Designing a nanobody against the lactose-specific IIA component

The target is the lactose-specific IIA component of a bacterial phosphotransferase system (PTS), from the Terrabacteria group. The binding site covers a helical surface and an extended segment that runs between the helices.

Target sequence: MDKTTIEQLNSAAMQIILHAGDCRNLLNEAINDLLDDKSEEEVKEKITQAKKEITKAHVIQTDMIQSSINEEELQTTLLFTHAQDTLMTINSEVNLVQSMIRLYRKLEK

Starting nanobody: QLQLVESGGGLVQPGGSLRLSCAASGFDDDSGLDAWVRQPHGKGLEYIAQIQLSAYLIYYSDSVKGRFTISRDNAKNTLYLQMNSLKPEDTAMYYCAKSVQEGFKIKIYKGQGTQVTVSS

Computed backbone of the complex, before any changes:
């Protein structure tokens, strides 16, 4: 694997990790807003922003994989593999936070 | 042996619809990334749709968003692309692709493709 490909993979990985981290921060803010009795619309907006961030990470992953479709394989780096795992973990957190908000609101009654 | 076989292409008028299928065989794990990629004649490959079923994460390129729908039937190990409101610009060879992590490689499997031609 040449140096340019390694640099591209690791650059993409860092961007994925950054967007995943921003997503997690927005999810935490949504929960804090919920607990501070902010409006349903304000909480939903934070979740929408979080989803935008994880979508950006997914696009980066997709672009890297698609760029190698003619070669039929992509040699990966440890950092890119970690970024893919991080993306999956944060996407699961988005789903869980949405479920927790629904549960919290049912229990509020 | 791992295979992807696309079908469902053909000639259709603008505004029409087609449903593409991709039969996968030899793949044991549904956790991979499944995608549809197209190549207009004389041009490069364009990623148009991706599904990661385990995460319920679906992505579309701007060129097809709102018109195309990717889906997967896990029982049949078959990936689908429903294409509505077809335009001449959608004319291309359409490939399904599946990415599988193998150690320190991501192996990308692609079928032979199915031709979609949108012409008035």
């Amino acid at each position: 694997m040449d140096k340019t490909t390694i640099e591209q993979l690791n650059s993409a990985a860092m961007q994925i990790i950054l967007h995943a981290g921003d997503c997690r921060n927005l999810l935490n803010e949504a929960i804090n807003d919920l607990l501070d009795d902010k409006s349903e619309e304000e909480v939903k907006e934070k979740i929408t922003q979080a989803k935008k961030e994880i979508t950006k990470a997914h696009v980066i992953q997709t672009d890297m994989i698609q760029s190698s479709i003619n070669e039929e394989e992509l040699q990966t780096t440890l950092l890119f593999t970690h970024a893919q795992d991080t993306l999956m973990t944060i996407n699961s957190e988005v789903n869980l936070v949405q479920s927790m908000i629904r549960l919290y609101r049912k229990l509020e009654k | 042996q791992l295979q992807l076989v696309e079908s469902g292409g053909g000639l259709v008028q603008p505004g029409g619809s087609l449903r593409l299928s991709c039969a996968a065989s030899g793949f044991d794990d549904d956790s991979g990334l499944d995608a549809w990629v197209r190549q207009p004649h004389g041009k490069g490959l364009e990623y148009i749709a991706q599904i990661q079923l385990s995460a319920y994460l679906i992505y579309y390129s701007d060129s097809v968003k709102g018109r195309f729908t990717i889906s997967r039937d896990n029982a049949k190990n078959t990936l689908y692309l429903q294409m509505n409101s077809l335009k001449p610009e959608d004319t291309a060879m359409y490939y399904c692709a599946k990415s599988v992590q193998e150690g320190f490689k991501i192996k990308i499997y692609k079928g032979q493709g199915t031709q979609v031609t949108v012409s008035s």

Residues are numbered sequentially along each chain, not by an antibody scheme. All structures and outcomes here are computed rather than measured, with each effect judged by comparing predicted interfaces. Every step mutates the best design so far and is compared with it.

Step 1. Binder Leu57 rests against target His58, and binder Tyr59 against target Val59. What does Leu57Phe + Tyr59Ala do?

Result: The pair is predicted to stabilize the complex and is carried forward. Phe57 stays on target His58, while Ala59 has no lasting contact. Binder Phe104 leaves target Leu78, and it and binder Ile106 gain contacts with target Thr76. An aromatic ring may suit the histidine, but either mutation could be responsible.

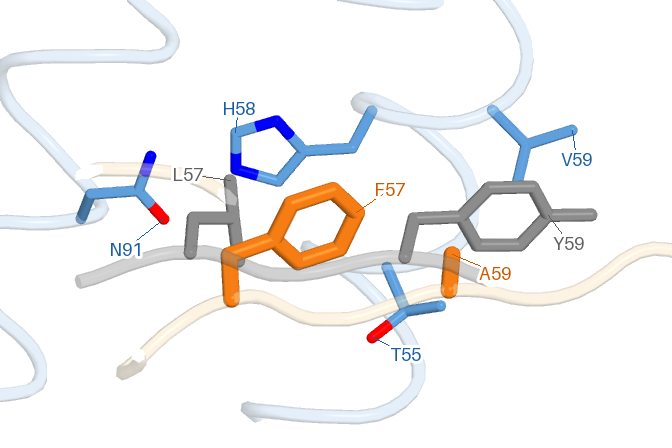
Leu57Phe + Tyr59Ala near target Thr55, His58 and Val59, with old side chains gray, new ones orange and target residues blue. Throughout, dashed lines are the polar contacts of just the one model drawn; the text follows the consensus of the predictions, so the two can differ.

Step 2. Binder Gln52 hydrogen-bonds to target His58 and lies against Met88, while binder Gln101 hydrogen-bonds to target Gln84. How does Gln52Val + Gln101Asn fare?

Result: It ranks lower and is dropped. Asn101 keeps the bond to target Gln84, but Val52 only grazes target His58. Valine's side chain cannot hydrogen-bond, which may explain the loss.

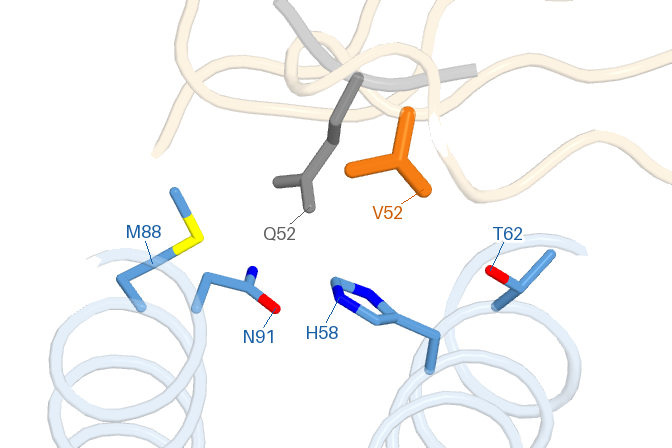
Gln52Val beside target His58, Thr62 and Met88.

Step 3. Binder Tyr56 contacts target Asn95. Binder Ile108 nestles among target Ile65, Ser68, Ile69 and Glu72, pairing its backbone with that of Glu72. What follows from Tyr56Arg + Ile108Val?

Result: The variant ranks far lower and is discarded. It cannot be placed reliably on the target, so no contacts show whether the added charge or the shorter side chain is to blame.

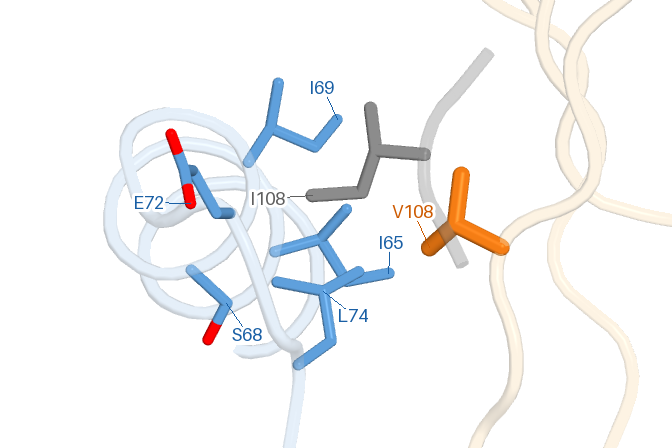
Ile108Val with target Ile65, Ser68, Ile69 and Glu72.

Step 4. Binder Leu33 brushes target Thr62 and Ile65, and binder Ser99 just reaches the same isoleucine. What happens with Leu33Asn + Ser99Met?

Result: These mutations are predicted to destabilize the complex greatly and are not kept. No dependable binding arrangement emerges. Added polarity at 33 or bulk at 99 might disturb the surface facing target Ile65.

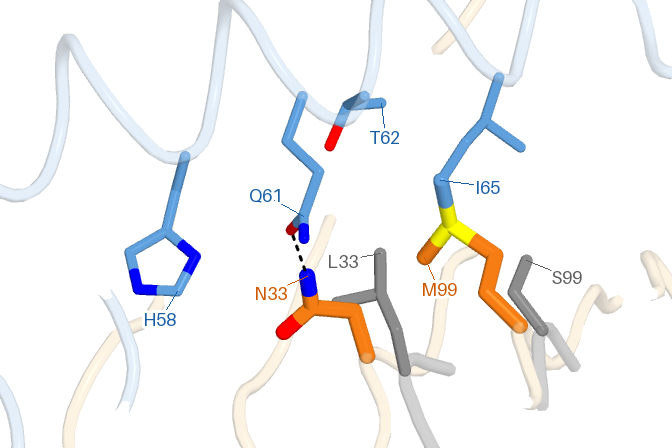
Leu33Asn + Ser99Met near target Thr62 and Ile65.

Step 5. Binder Phe57 lies on target His58, and binder Ser99 lightly touches target Ile65. Where does Phe57Met + Ser99Gly rank?

Result: Far lower, so the best design so far stands. The nanobody's placement is too uncertain for contacts to explain why, though glycine might loosen the base of its long binding loop.

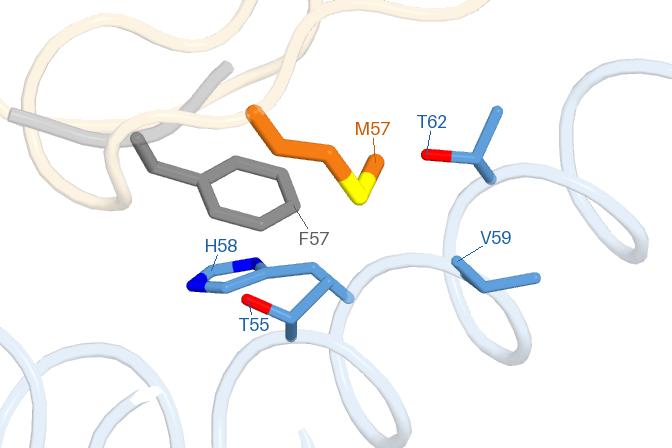
Phe57Met near target Thr55, His58 and Val59.

Step 6. Binder Gly32 has no consistent partner, while binder Phe104 makes backbone hydrogen bonds with target Thr76. What is the effect of Gly32Leu + Phe104Leu?

Result: The design ranks higher and becomes the best so far. Leu32 grazes target Gln84, and Leu104 adds a backbone hydrogen bond to target Gln75 while holding Thr76. Binder Leu33 now settles on target Ile65, and binder Gln52 bonds to target Gln61. The benefit may come from a closer overall fit, with neither mutation isolated as the cause.

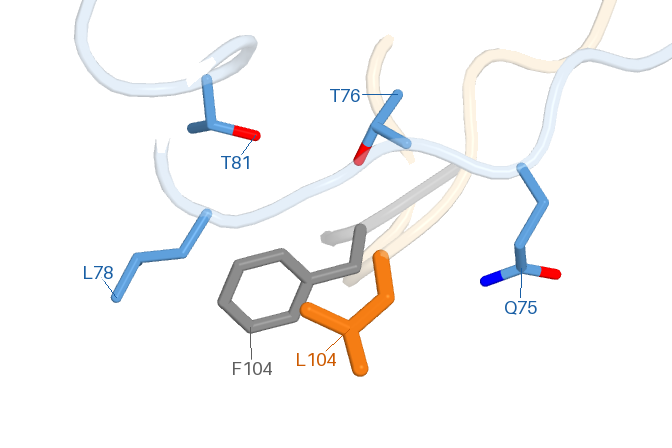
Phe104Leu beside target Gln75, Thr76 and Leu78.

Step 7. Binder Ile106 contacts target Ile65, Leu74 and Thr76, pairing backbones with Leu74. Binder Ile108 sits against target Ile65, Ser68, Ile69 and Glu72. How does the complex respond to Ile106Tyr + Ile108Asp?

Result: A large destabilization is predicted, and the pair is rejected. There is no trustworthy model of the contacts, but a bulky ring and a negative charge plausibly fit poorly on this largely hydrophobic patch beside target Glu72.

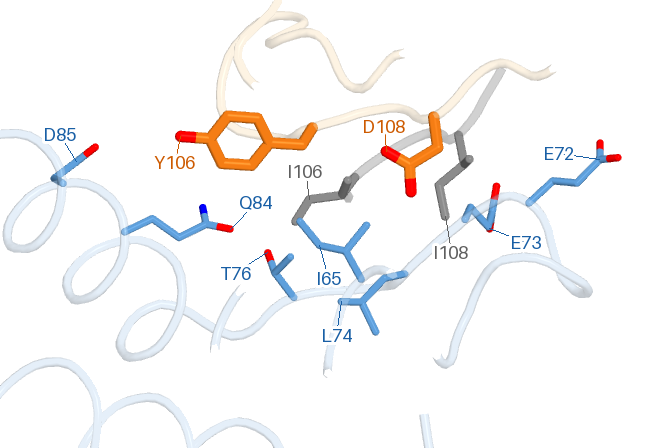
Ile106Tyr + Ile108Asp laid onto the earlier design's pose, near target Ile65, Glu72, Leu74 and Thr76.

Step 8. Binder Tyr56 now only skims target Asn95, and binder Gln101 bonds to target Gln84. What comes of Tyr56Gly + Gln101Arg?

Result: The ranking is essentially unchanged, and neither mutation is kept. Gly56 makes no lasting contact. Arg101 lies against target Thr81, bonds to its backbone and forms a salt bridge with target Asp85. Binder Gln50 loses its bond to target Gln66, so gains and losses may cancel.

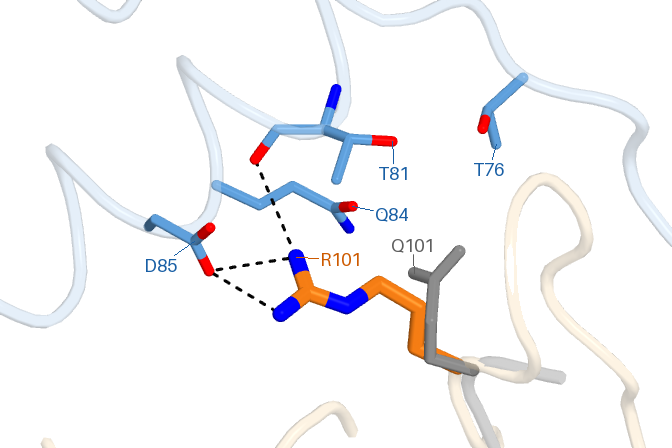
Gln101Arg with target Thr81, Gln84 and Asp85.

Step 9. Binder Ser99 sits at the edge of target Ile65, and binder Leu104 makes backbone hydrogen bonds with target Gln75 and Thr76. What does Ser99Met + Leu104Met bring?

Result: It ranks far lower and is set aside. Met99 meets target Ile65, and Met104 spreads over target Thr76, Thr77 and Leu78. However, binder Ile106 leaves target Ile65, and the bonds from binder Gln50 to target Gln66 and binder Gln101 to target Gln84 disappear. The new packing may displace more useful interactions.

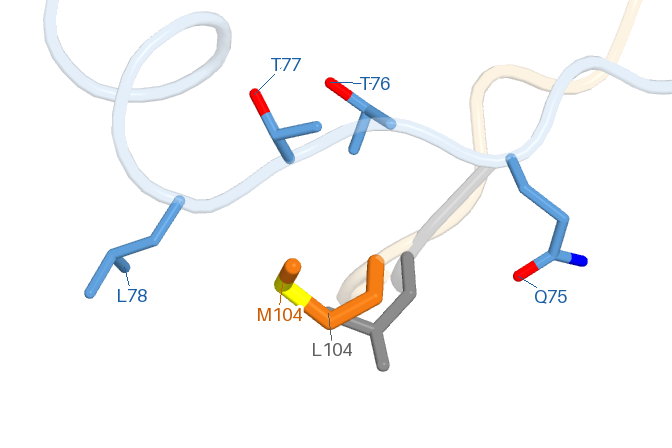
Leu104Met along target Gln75, Thr76, Thr77 and Leu78.

Step 10. Binder Gln50 hydrogen-bonds to target Thr62 and Gln66, while binder Lys107 hardly reaches target Glu72 and Glu73. How does Gln50Ser + Lys107Tyr compare?

Result: The pair is predicted to destabilize the complex and is dropped. Tyr107 rests on target Glu73, and Ser50 bonds to target Gln66 but loses Thr62. Binder Ile106 also slips off target Ile65. Serine may be too short to bridge the helix's polar groups as glutamine does.

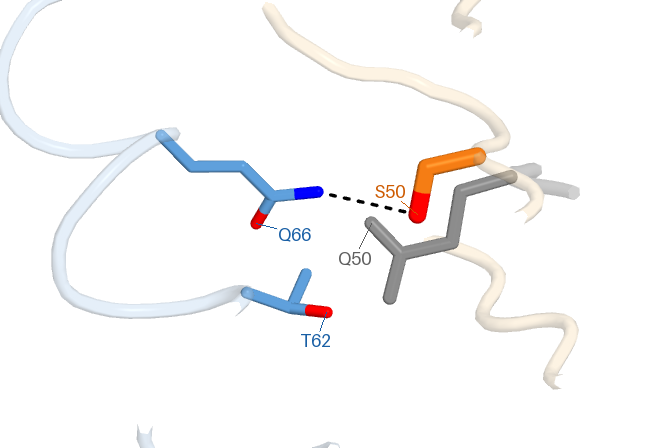
Gln50Ser facing target Thr62 and Gln66.

Step 11. Binder Phe57 covers target Thr55 and His58, and binder Ile108 meets target Ile65, Ser68, Ile69 and Glu72. What happens with Phe57Gly + Ile108Val?

Result: The design ranks far lower and is not retained. Gly57 loses steady contact with the target. Val108 keeps its backbone pairing but no longer reaches target Ile65 or Ser68. Lost packing at either position or both is the likely cost.

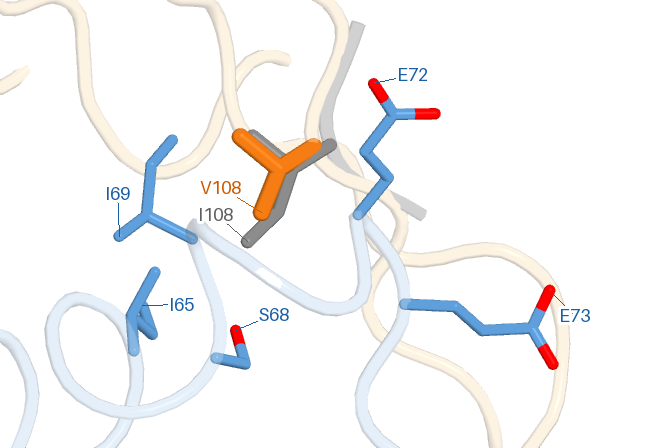
Ile108Val among target Ile65, Ser68, Ile69 and Glu72.

Step 12. With binder Tyr56 grazing target Asn95 and binder Phe57 on target Thr55 and His58, what does Tyr56Leu + Phe57Gln do?

Result: It ranks about level, leaving the best design so far in place. Leu56 has no regular partner, while Gln57 preserves the packing and adds a hydrogen bond to target Thr55. An aromatic ring therefore seems dispensable at 57.

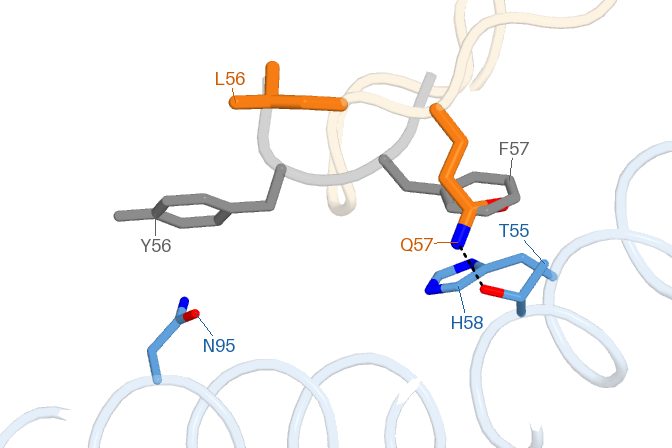
Tyr56Leu + Phe57Gln near target Thr55, His58 and Asn95.

Step 13. Binder Tyr56 still skims target Asn95. Binder Lys105 forms a salt bridge with target Glu73 and leans on Gln75. How does Tyr56Phe + Lys105Val fare?

Result: Stabilization is predicted, and both mutations are carried forward. Phe56 remains in light contact with target Asn95, and Val105 lies against target Glu73. Valine favors extended backbones and may support the pairing made by its neighbors, though its effect is not separated from that of Phe56.

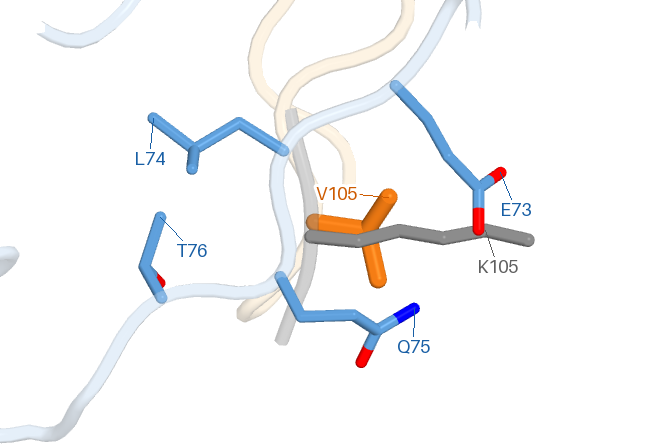
Lys105Val beside target Glu73, Leu74 and Gln75.

Step 14. Binder Gln101 bonds to target Gln84, and binder Ile106 fits against target Ile65, Leu74 and Thr76. What follows from Gln101His + Ile106Tyr?

Result: The variant ranks far lower, has no reliable placement and is discarded. Tyr106 also appears in step 7, which suggests, without proving, that its ring is too large here.

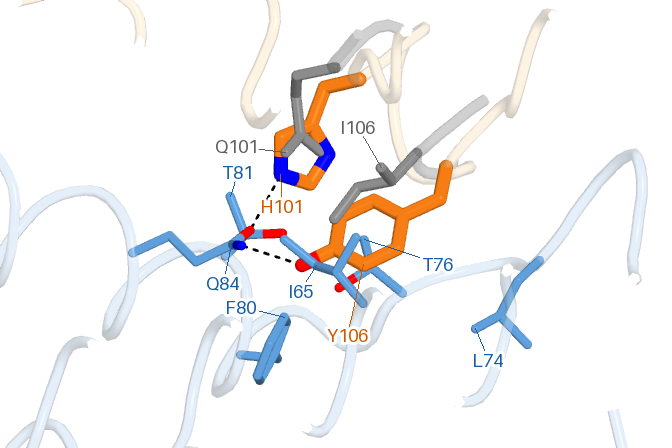
Gln101His + Ile106Tyr with target Ile65, Leu74, Thr76 and Gln84.

Step 15. Binder Ala59 has no stable contact, while binder Ile108 touches target Ile65, Ser68, Ile69 and Glu72. Where does Ala59Tyr + Ile108Lys land?

Result: It ranks lower and is not kept. Tyr59 meets target Thr55 and Val59. Lys108 keeps the backbone pairing and bonds to the backbones of target Ile65, Ser68 and Glu71, but stops packing against Ser68 and Ile69. These polar bonds may not repay the lost packing.

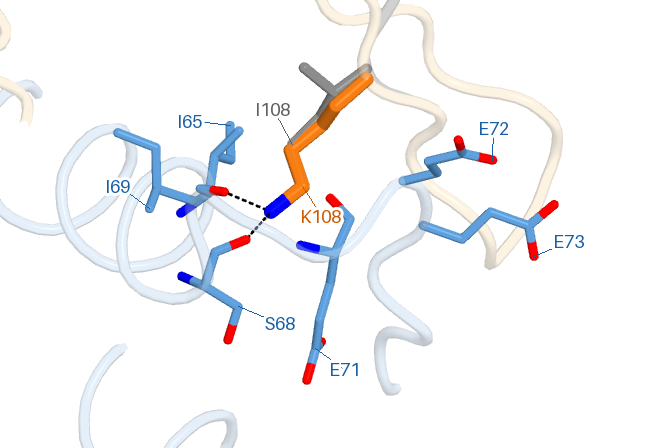
Ile108Lys near target Ile65, Ser68, Ile69, Glu71 and Glu72.

Step 16. Binder Ala59 again lacks a partner, and binder Gln101 bonds to target Gln84. What is the effect of Ala59Tyr + Gln101Arg?

Result: This combination is predicted to destabilize the complex and is dropped. Tyr59 touches target Val59, and Arg101 bonds to target Gln84 and forms a salt bridge with Asp85. Binder Gln50 loses its bond to target Gln66. Since Arg101 belongs to a neutral pair in step 8, suspicion falls on Tyr59, although the backgrounds differ.

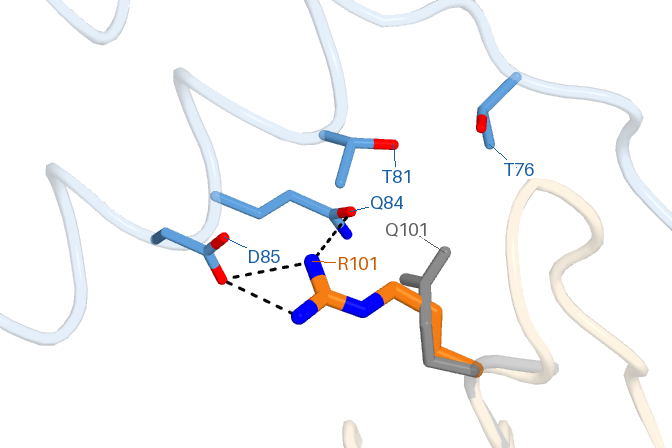
Gln101Arg beside target Thr81, Gln84 and Asp85.

Step 17. Binder Ser54 brushes target Met88. Binder Ala55 rests on that methionine and makes a backbone hydrogen bond to target Asn91. What comes of Ser54Lys + Ala55Asp?

Result: The design ranks lower and is set aside. Both new residues contact target Met88, and Asp55 touches target Asn91 without the hydrogen bond. That loss, or placing charges beside a hydrophobic methionine, may be the cause.

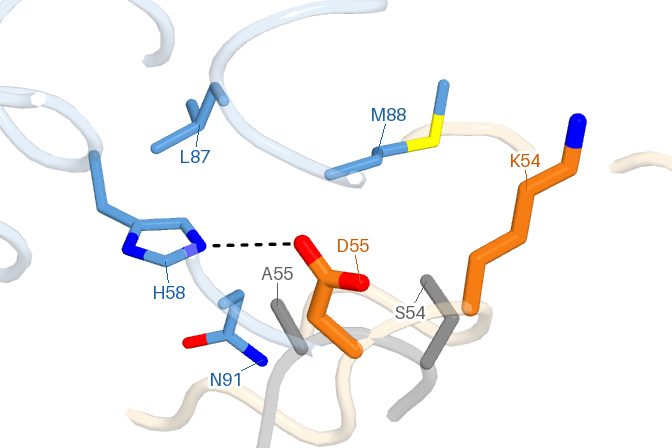
Ser54Lys + Ala55Asp near target Met88 and Asn91.

Step 18. Binder Ala55 engages target Met88 and Asn91, and binder Ile108 lies among target Ile65, Ser68, Ile69 and Glu72. How does Ala55Ser + Ile108Lys compare?

Result: The pair is predicted to destabilize the complex and is rejected. Ser55 touches target Asn91 but loses the bond to it and the contact with Met88. Lys108 hydrogen-bonds to target Ile65 and Ser68, yet packs only against Glu72. Both positions give up hydrophobic contact, a likely reason for the decline.

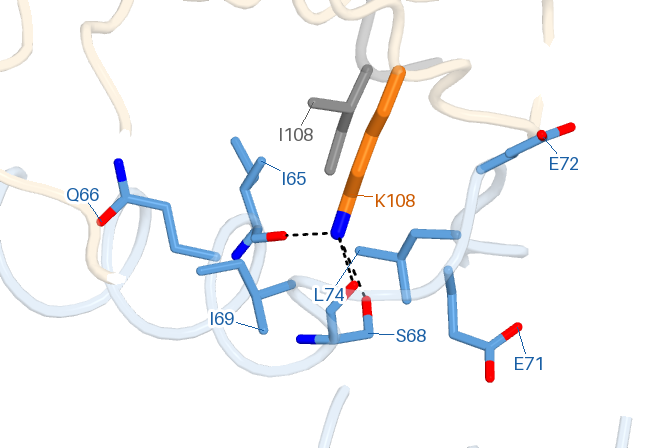
Ile108Lys with target Ile65, Ser68, Ile69 and Glu72.

The overall best design comes from step 13 and carries Gly32Leu + Tyr56Phe + Leu57Phe + Tyr59Ala + Phe104Leu + Lys105Val. It ranks far higher than the start, and its interface is predicted with moderate confidence.

Final nanobody: QLQLVESGGGLVQPGGSLRLSCAASGFDDDSLLDAWVRQPHGKGLEYIAQIQLSAFFIAYSDSVKGRFTISRDNAKNTLYLQMNSLKPEDTAMYYCAKSVQEGLVIKIYKGQGTQVTVSS

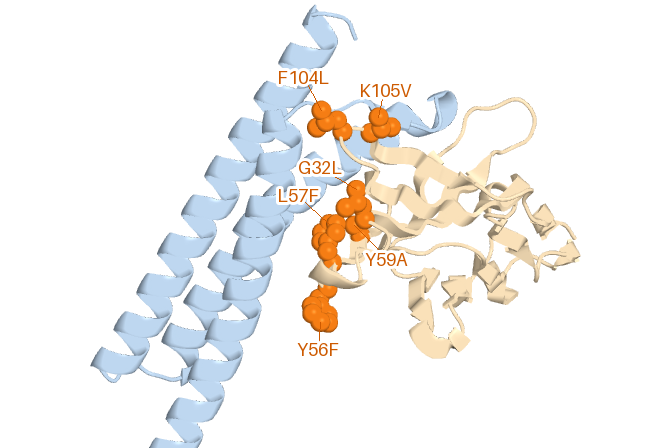
The whole final complex, with the target pale blue, the binder pale orange and side chains that differ from the start as orange spheres.

Because the mutations come in pairs, preferences at single positions are inferences. The predictions favor an extended binder strand whose residues 104, 106 and 108 pair backbones with target Thr76, Leu74 and Glu72. Isoleucines at binder 106 and 108 cover the hydrophobic patch of target Ile65, Ile69 and Leu74, helped by binder Leu33, Leu45 and Tyr47. Binder Leu104 and Val105 suit this strand, and a salt bridge to target Glu73 appears unnecessary.

Along the helices, the predictions favor glutamines at binder 50, 52 and 101, which hydrogen-bond to target Thr62 and Gln66, His58 and Gln61, and Gln84, respectively. They also favor alanine at binder 55 beside target Met88, and a side chain at binder 57 that packs against target His58, such as phenylalanine or glutamine. Binder Leu32, Phe56 and Ala59 accompany gains while making little direct contact.

In the binder, the predictions argue against replacing Ser99, putting tyrosine at 59 or 106, shortening or charging 108, shortening 50 or 52, and adding charges at 54 and 55. They give little reward for new contacts that come at the expense of the existing packing and hydrogen bonds.